# Side-chain swaps in an antibody Fv against a DUF4367 protein

The target is a DUF4367 domain-containing protein from Bacillota.

Target sequence: MGTYVEKPSLKVDWEQYADHATNDSMVKRGINQEMVDSYVANGKALSQGNGKYAFVSRDGVAVVTSNGKLVTTWSSANFDANMLEIVDKLFGKGK

Starting Fv, with each chain numbered sequentially: VH: EVQLVESGGGLVKPGGSLRLSCAASGYTEIFYAPHWVRQAPGKGLEWIGYIAHLDGTKHYNEKFKTRFTISVDKAKNSAYLQMNSLRAEDTAVYYCTRGKLPGPIFLYWGQGTLVTVSS VL: DIQMTQSPSSLSASVGDRVTITCRASEDIIGFLAWYQQKPGKVPKLLIYDTINAETGVPSRFSGTGSGTDYTLTISSLQPEDVATYFCQQGDGNLWTFGQGTKLEIK

Predicted starting complex, target first:
């Protein structure tokens, strides 16, 4: 899953890393760029090594490289039971 | 550096029971609950199920849920697969595996433990 | 349950060939698809996750594509060490399933 770290100052670079395949998956999952930016801004960071960070929020997750490339994203509508447990550990119950 | 070690496999007669263990080490951070997967000799991979650590909710492939039970011991960082009413077709290597964020992907696999069901 | 059907079940190809393996889901899995490689006598190894993302250390000749119900793993130039069985796996929701596997051999 990843190691909890102090949140890096990192944002998705939508201009440099626009990608049709990533956008198609986002749209099918009901996620737009504003939502991804919110996940990064409001999420807690888990380092996955090799310059990858998972930004986990109650509303969704975005995995971003240190260069600002979005690797993947999904919303809380697609969280499984393990993901709900992770969110609960990071943010506490009922928040 | 995450390591998963399965144990408890062996030879068992039809109708018997066996308890498999999966010990995890080398991890100190938030972690997906382990899944059980099996592979009969010369056959494909078959997902069995997993248990959520937080509330103990169990998720099974329907094929197995009446005979197999998954449990966890958080203190020992271990998962277990209790198999009952074993049949010859349950002969397989049994793996435990854990996902990596994001999503339901199996990055870490144990070496597997062989279960042979034969008279 | 979501059923995963791989095509072909087996194939033989020559070194340097472009190899394509397909996986069809019984319903839309919105890109939650992974590919695994299992070399003879070894445990499965993750190749591709979330349809297109190569795991660390996976050679660049491996790529994934697809959407909806239809997904493809491509090996752009087959190498001798790619002899293996390849599995797709869907992970939408709490019930996960593997395809039946594709056995790849060198002619």
């Amino acid at each position: 899953m990843g190691t909890y770290v102090e949140k890096p100052s990192l944002k998705v670079d939508w201009e440099q890393y626009a990608d049709h395949a990533t956008n198609d998956s986002m749209v099918k999952r009901g996620i737009n760029q504003e939502m991804v930016d919110s996940y990064v801004a409001n999420g807690k960071a888990l380092s996955q090594g090799n310059g990858k960070y998972a930004f986990v929020s109650r509303d969704g997750v975005a995995v971003v490289t240190s260069n600002g490339k979005l690797v993947t994203t999904w919303s809380s509508a697609n969280f499984d039971a393990n993901m709900l447990e992770i969110v609960d550990k990071l943010f506490g119950k009922g928040k | 550096e995450v390591q998963l070690v399965e144990s408890g496999g062996g030879l068992v007669k039809p109708g018997g029971s066996l308890r498999l263990s999966c010990a995890a080490s080398g991890y100190t951070e938030i972690f997906y609950a382990p899944h059980w997967v099996r592979q009969a000799p010369g056959k494909g991979l078959e997902w069995i199920g997993y248990i959520a650590h937080l509330d103990g909710t169990k998720h099974y492939n329907e094929k197995f849920k009446t005979r197999f039970t998954i449990s966890v011991d958080k203190a020992k960082n271990s998962a277990y697969l209790q198999m009952n009413s074993l049949r010859a077709e349950d002969t397989a290597v049994y793996y435990c595996t854990r996902g990596k964020l994001p999503g339901p992907i199996f990055l870490y696999w144990g070496q597997g433990t062989l279960v042979t069901v034969s008279s | 349950d979501i059923q995963m059907t791989q095509s072909p079940s087996s194939l033989s190809a020559s070194v340097g060939d472009r190899v394509t393996i397909t996986c069809r889901a019984s319903e839309d899995i919105i890109g939650f698809l992974a590919w695994y490689q299992q070399k003879p006598g070894k445990v499965p190894k993750l190749l591709i996750y979330d349809t297109i993302n190569a795991e660390t250390g996976v050679p660049s000749r491996f790529s994934g594509t697809g959407s909806g119900t239809d997904y493809t793993l491509t090996i752009s130039s087959l190498q001798p060490e790619d002899v293996a069985t390849y599995f797709c796996q869907q992970g939408d929701g709490n019930l996960w399933t593997f395809g039946q596997g594709t056995k790849l051999e060198i002619k």

All structures and binding outcomes here are computed predictions, with no measurements behind them.

## Light Phe32 to Gly and Ile52 to Glu

This mutant is predicted to diminish binding. In the template, the best design so far, light Phe32 (CDR-L1) rests against target Arg29, Trp74 and Asn78, and light Ile52 (CDR-L2) against target Ala21. The mutant cannot be placed reliably, but losing nonpolar surface at either site could be costly.

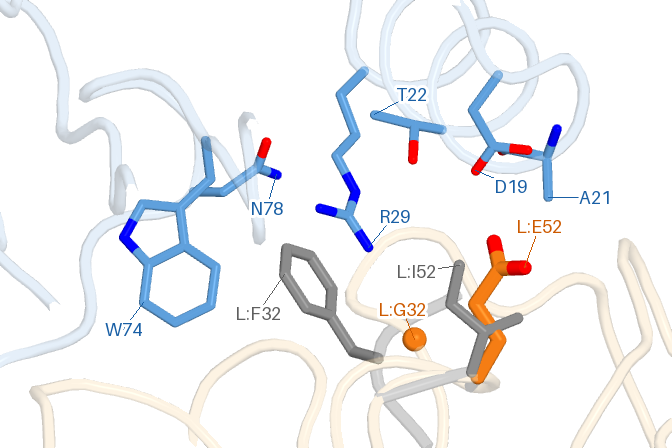
Light Phe32 to Gly and Ile52 to Glu, overlaid on the template pose near target Ala21, Arg29 and Trp74, with old side chains gray, new ones orange and target residues blue. Throughout, dashed lines are the polar contacts of just the one model drawn; the discussion ignores those that don't recur across predictions.

## Heavy Leu54 to Ile

The swap is predicted to be harmless, and the template stays. This CDR-H2 position keeps its backbone hydrogen bond and packing with target Glu85, losing contact with target Asp88. Either aliphatic shape seems adequate.

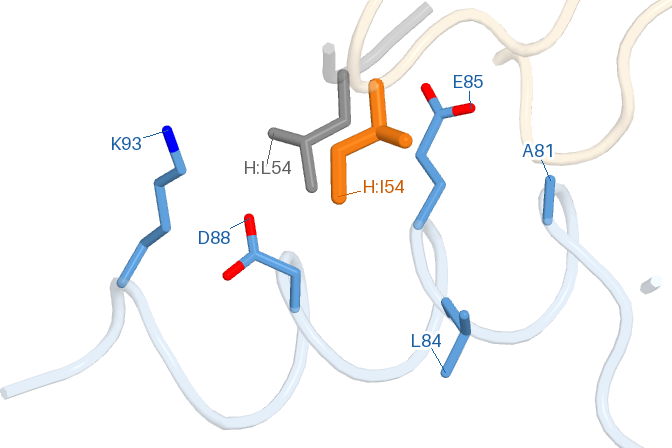
Heavy Leu54 to Ile beside target Glu85 and Asp88.

## Light Phe32 to Trp and Tyr49 to Leu

The modelled interaction gets weaker. Light Tyr49, a framework residue, hydrogen-bonds to target Lys52 and lies against target Val71. Leucine cannot make that bond, and tryptophan enlarges the neighbouring ring, but the pose is too uncertain to blame either.

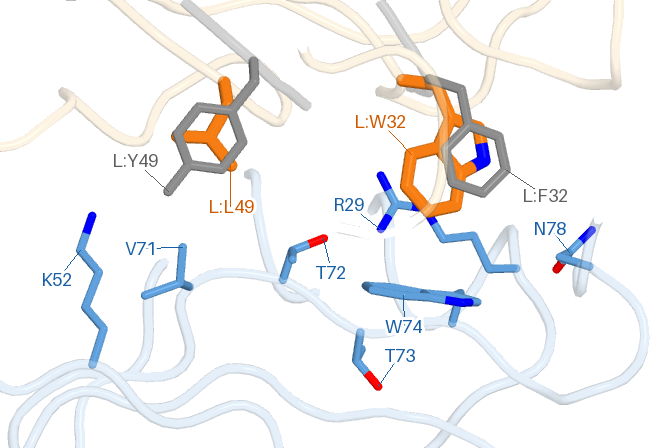
Light Phe32 to Trp and Tyr49 to Leu near target Arg29, Lys52, Val71 and Trp74.

## Heavy Tyr27 to Ser and Leu54 to His

Together these swaps are predicted to be harmful. Heavy Tyr27 (CDR-H1) only grazes target Met1, while histidine replaces aliphatic packing on target Glu85 with a polar ring. No dependable pose emerges to explain the loss.

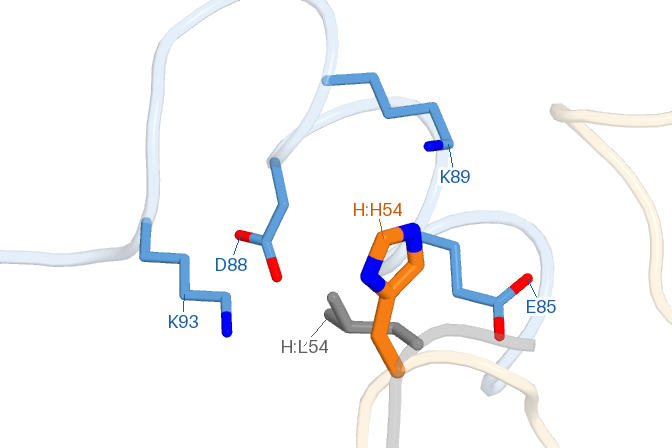
Heavy Leu54 to His near target Glu85 and Asp88.

## Heavy Phe31 to Tyr and Lys100 to Ile

The pair is predicted to boost binding and becomes the template. Heavy Tyr31 (CDR-H1) brushes target Met1, where phenylalanine had no stable contact. Heavy Ile100 (CDR-H3) gives up lysine's packing on target Gln48, while light Trp96 reaches target Asp80. These small shifts do not clearly explain the gain.

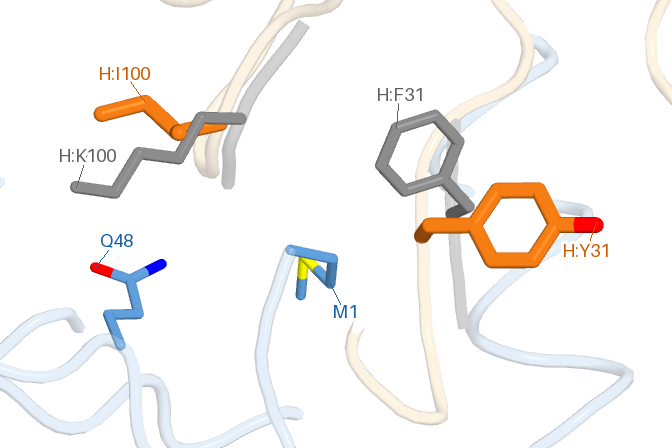
Heavy Phe31 to Tyr and Lys100 to Ile near target Met1 and Gln48.

## Light Ile30 to Lys and Gly31 to Asn

The modelled interaction gets stronger, and both CDR-L1 swaps are kept. Light Lys30 retains the backbone hydrogen bond to target Arg29 but loses isoleucine's packing there and on target Lys28. Where glycine made little contact, light Asn31 hydrogen-bonds to target Asp24 and Ser25, and light Ser67 also bonds to that aspartate. An amide, both donor and acceptor, plausibly suits this polar helix.

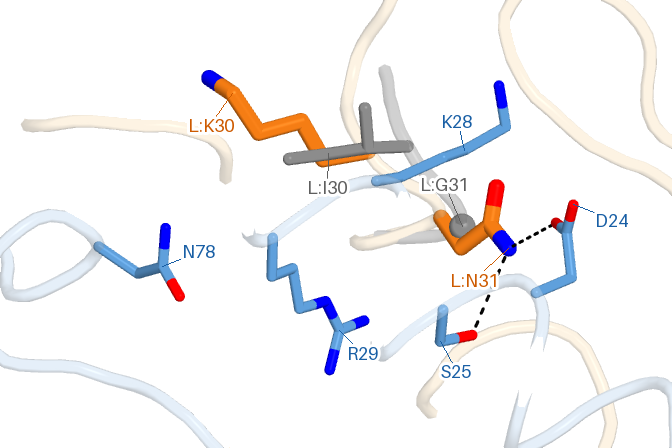
Light Ile30 to Lys and Gly31 to Asn beside target Asp24, Ser25, Lys28 and Arg29.

## Heavy Ala33 to Ser and light Asn31 to Leu

This mutant is predicted to diminish binding sharply. Heavy Ala33 (CDR-H1) sits at the fringe of target Asn82 and Glu85. Leucine cannot reproduce the amide's bonds to target Asp24 and Ser25, a possible cause, though the pose is unreliable.

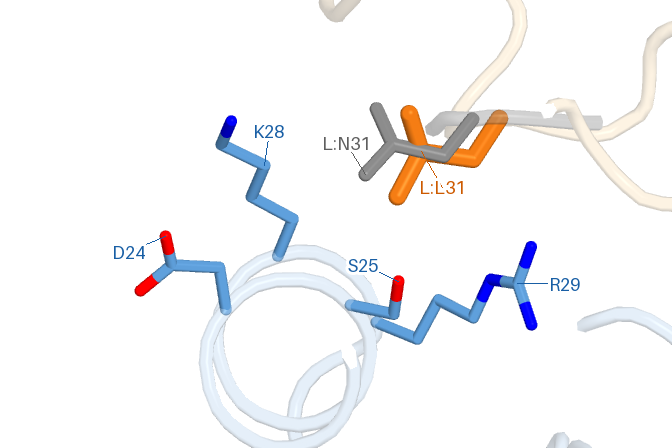
Light Asn31 to Leu near target Asp24 and Ser25.

## Heavy Ala52 to Arg and light Ile52 to Leu

Predicted binding gets much weaker. Heavy Arg52 (CDR-H2) gains packing on target Ala81 and Leu84 and a salt bridge to target Asp88, but heavy Tyr32 leaves target Asn82 and Ile86. Light Leu52 loosens the contact with target Ala21. The bulky arginine may displace more than its salt bridge repays.

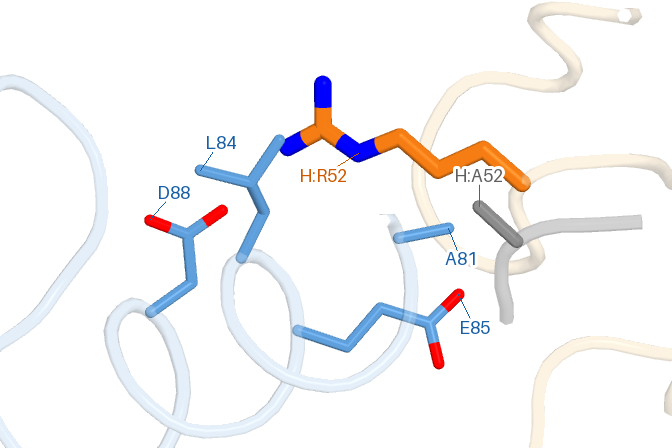
Heavy Ala52 to Arg beside target Ala81, Leu84 and Asp88.

## Light Asp50 to Tyr

This single swap is predicted to be very harmful. Light Asp50 (CDR-L2) forms a salt bridge with target Arg29 and a hydrogen bond with target Thr72. The mutant's pose is uncertain, but a large neutral ring probably cannot replace a compact carboxylate here.

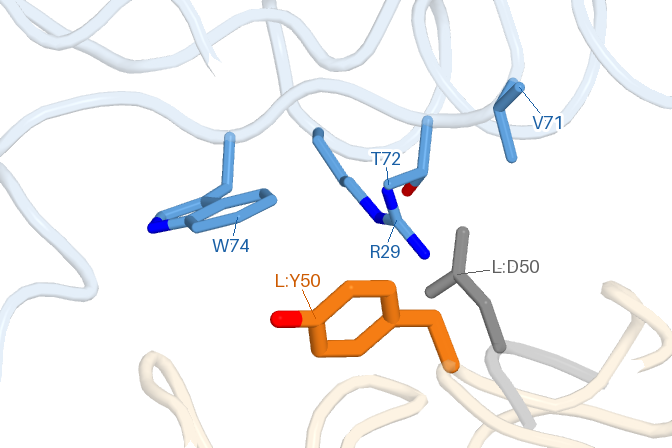
Light Asp50 to Tyr near target Arg29 and Thr72.

## Heavy Pro102 to Ser

Predicted binding is essentially unchanged, so proline stays. In CDR-H3 it lies against target Thr72, which serine only skims, along with target Gln48, Lys52 and Val63. The ring appears dispensable.

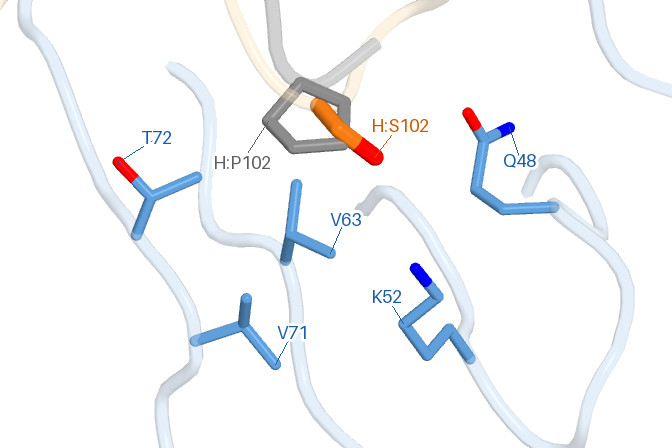
Heavy Pro102 to Ser near target Gln48, Lys52, Val63 and Thr72.

## Heavy Glu29 to Thr and light Asn94 to Tyr

The swaps are predicted to be harmless but are not kept. Heavy Thr29 (CDR-H1) settles against target Gly2, which glutamate only grazed. Light Tyr94 (CDR-L3) loses asparagine's hydrogen bond to the target Ala81 backbone. Gains and losses may cancel.

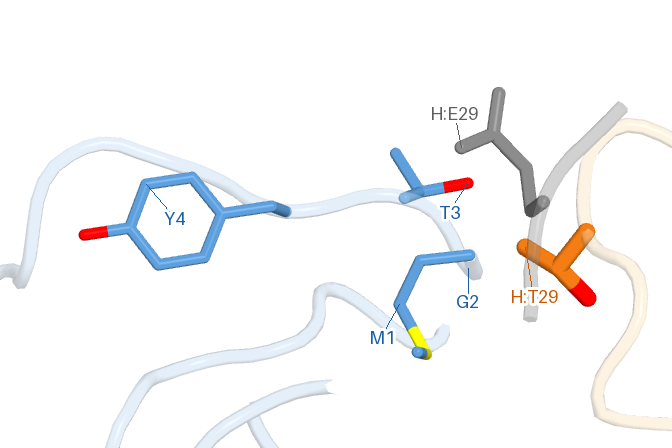
Heavy Glu29 to Thr beside target Met1 through Tyr4.

## Light Asn31 to Asp and Asn94 to Asp

The modelled interaction gets far weaker. Light Asp31 still bonds to target Ser25, but target Asp24 loses its bonds to this position and light Ser67. Light Asp94 keeps the backbone bond to target Ala81 while approaching target Asp80. Each new carboxylate thus neighbours a target acid, and repulsion at either site could be responsible.

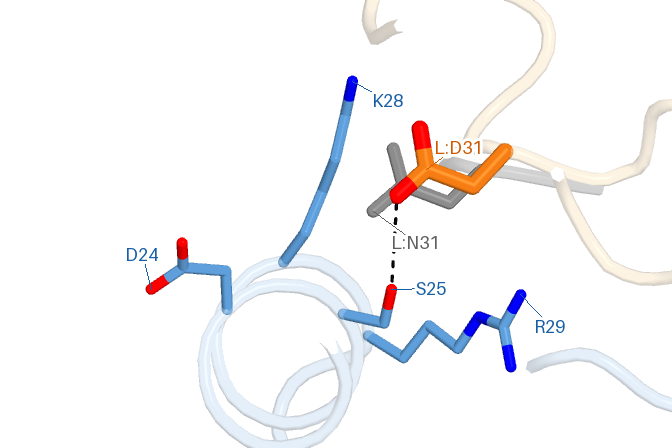
Light Asn31 to Asp beside target Asp24 and Ser25.

## Heavy Asp55 to Lys

This charge reversal is predicted to be helpful and enters the template. Aspartate had no stable contact from CDR-H2, whereas lysine lies along target Glu85 and bonds to it through the backbone. Heavy Tyr31 also takes over from heavy Tyr32 at target Asn82 and Ile86. Positive charge likely suits target Glu85 and Asp88, despite nearby target Lys93.

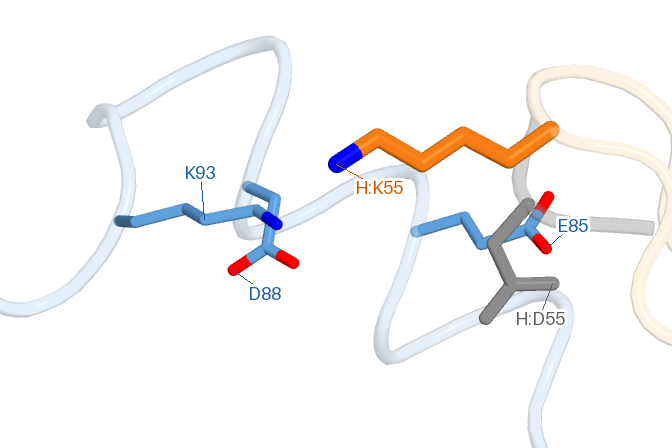
Heavy Asp55 to Lys near target Glu85, Asp88 and Lys93, with the old binder overlaid on the new pose.

## Light Asn94 to His

The modelled interaction holds steady, and asparagine stays. Histidine loses the bond to the target Ala81 backbone, while light Asp28 gains a salt bridge to target Lys28. As with tyrosine, the lost bond seems expendable.

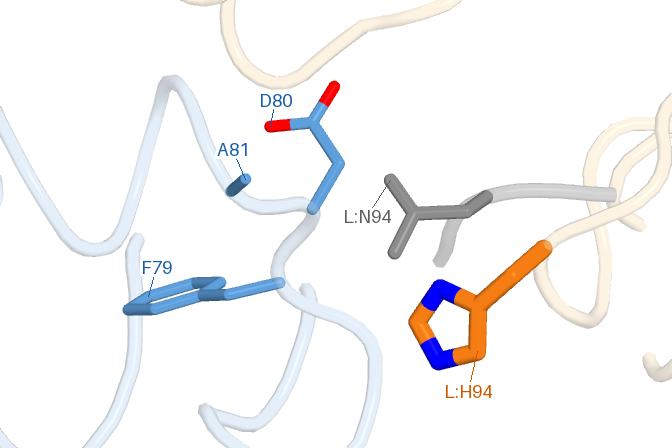
Light Asn94 to His near target Phe79, Asp80 and Ala81.

## Light Phe32 to His and Gly91 to Arg

This mutant is predicted to be harmless and is not adopted. Light His32 preserves packing on target Arg29 and Trp74 and hydrogen-bonds to target Arg29 and Asn78. Light Arg91 (CDR-L3) meets target Trp74 more fully than glycine and bonds to the target Asn78 backbone. Light Asp92 and Gly93 lose their bonds to that asparagine, suggesting an even trade.

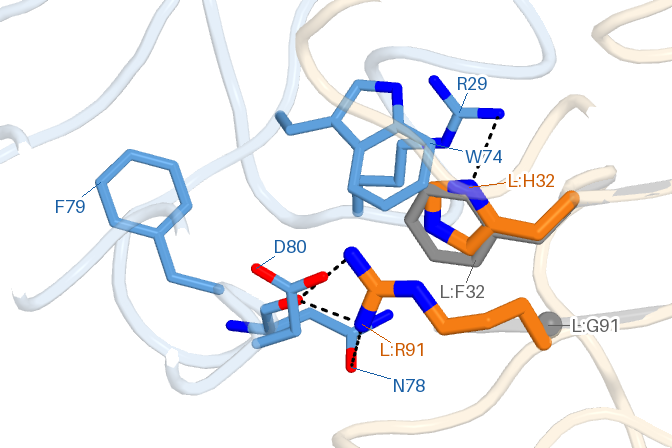
Light Phe32 to His and Gly91 to Arg beside target Arg29, Trp74 and Asn78.

## Heavy Pro102 to Met and light Gly93 to Lys

These swaps are predicted to boost binding and are carried forward. Heavy Met102 exchanges proline's contacts with target Val61, Thr72, Trp74 and Met83 for target Gln48, Lys52 and Val63. Light Lys93 (CDR-L3) loses glycine's backbone bond to target Asn78, while light Asn94 gains one to the target Phe79 backbone. Flexible methionine may fit the target's strands well, but neither swap can be credited alone.

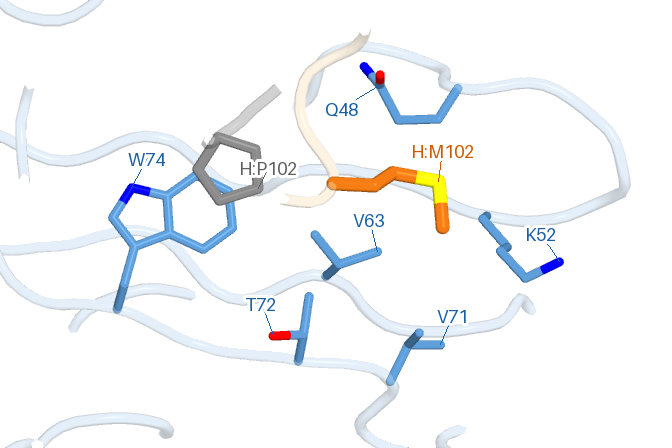
Heavy Pro102 to Met near target Gln48, Lys52 and Val63, with the old binder overlaid on the new pose.

## Heavy Ala33 to Ser and light Phe32 to Trp

Predicted binding stays level, leaving the template unchanged. Heavy Ser33 eases away from target Asn82, and light Trp32 covers target Arg29 and Trp74 but not Asn78. Tolerance here suggests that light Leu31 and Leu49 drove the earlier losses involving these swaps, although the template has since changed.

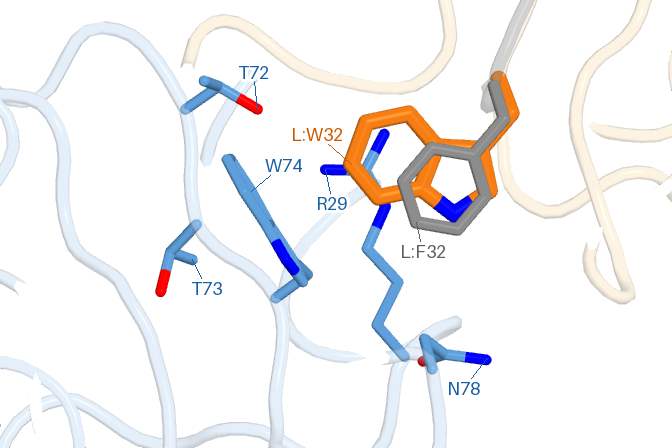
Light Phe32 to Trp beside target Arg29, Trp74 and Asn78.

## Heavy Glu29 to Phe and light Asn31 to Ala

The mutant is predicted to diminish binding. Heavy Phe29 has no lasting contact, where glutamate had little. Light Ala31 keeps the backbone bond to target Arg29, but the bonds to target Asp24 and Ser25 vanish, including that from light Ser67. Every mutant replacing this asparagine fares worse, which points to its amide, though each carries another swap.

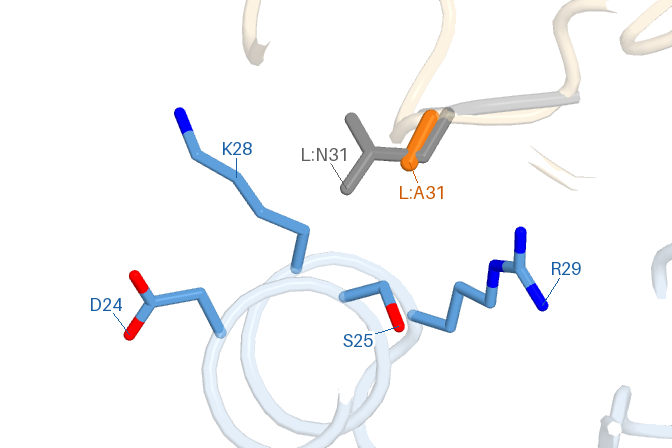
Light Asn31 to Ala near target Asp24, Ser25 and Arg29.

## The resulting design and the target's preferences

The best design carries heavy Tyr31, Lys55, Ile100 and Met102 with light Lys30, Asn31 and Lys93. Its interface is modelled with confidence, and its predicted binding is far stronger than at the start.

Final Fv: VH: EVQLVESGGGLVKPGGSLRLSCAASGYTEIYYAPHWVRQAPGKGLEWIGYIAHLKGTKHYNEKFKTRFTISVDKAKNSAYLQMNSLRAEDTAVYYCTRGILMGPIFLYWGQGTLVTVSS VL: DIQMTQSPSSLSASVGDRVTITCRASEDIKNFLAWYQQKPGKVPKLLIYDTINAETGVPSRFSGTGSGTDYTLTISSLQPEDVATYFCQQGDKNLWTFGQGTKLEIK

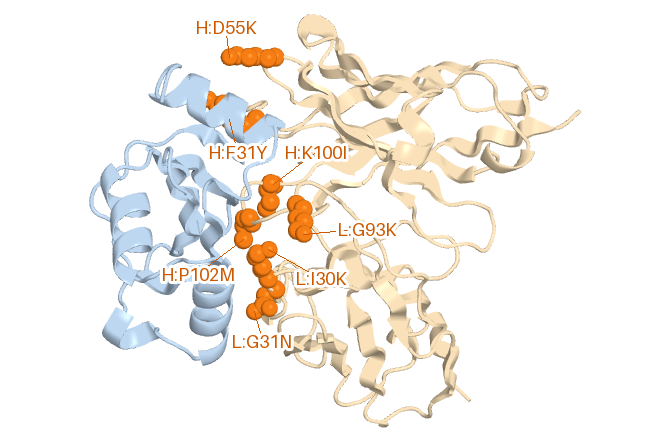
The final complex, with the target pale blue, the binder pale orange and changed side chains as orange spheres.

Around target Asp24, Ser25 and Arg29, the predictions favor a neutral amide at light 31, a carboxylate at light 50 and a ring at light 32, which also covers target Trp74. Along the target helix from Ala81 to Lys89, they favor tyrosine at heavy 31, a small residue at heavy 52, an aliphatic one at heavy 54 and a positive charge at heavy 55. On the target's strands, the favored design places heavy Leu101 and Met102 around target Gln48, and light Tyr49 against target Val71.

The predictions argue against tyrosine at light 50 and, less certainly because those swaps came in pairs, against nonpolar residues at light 31, bulk at heavy 52 and acids beside target Asp24 or Asp80.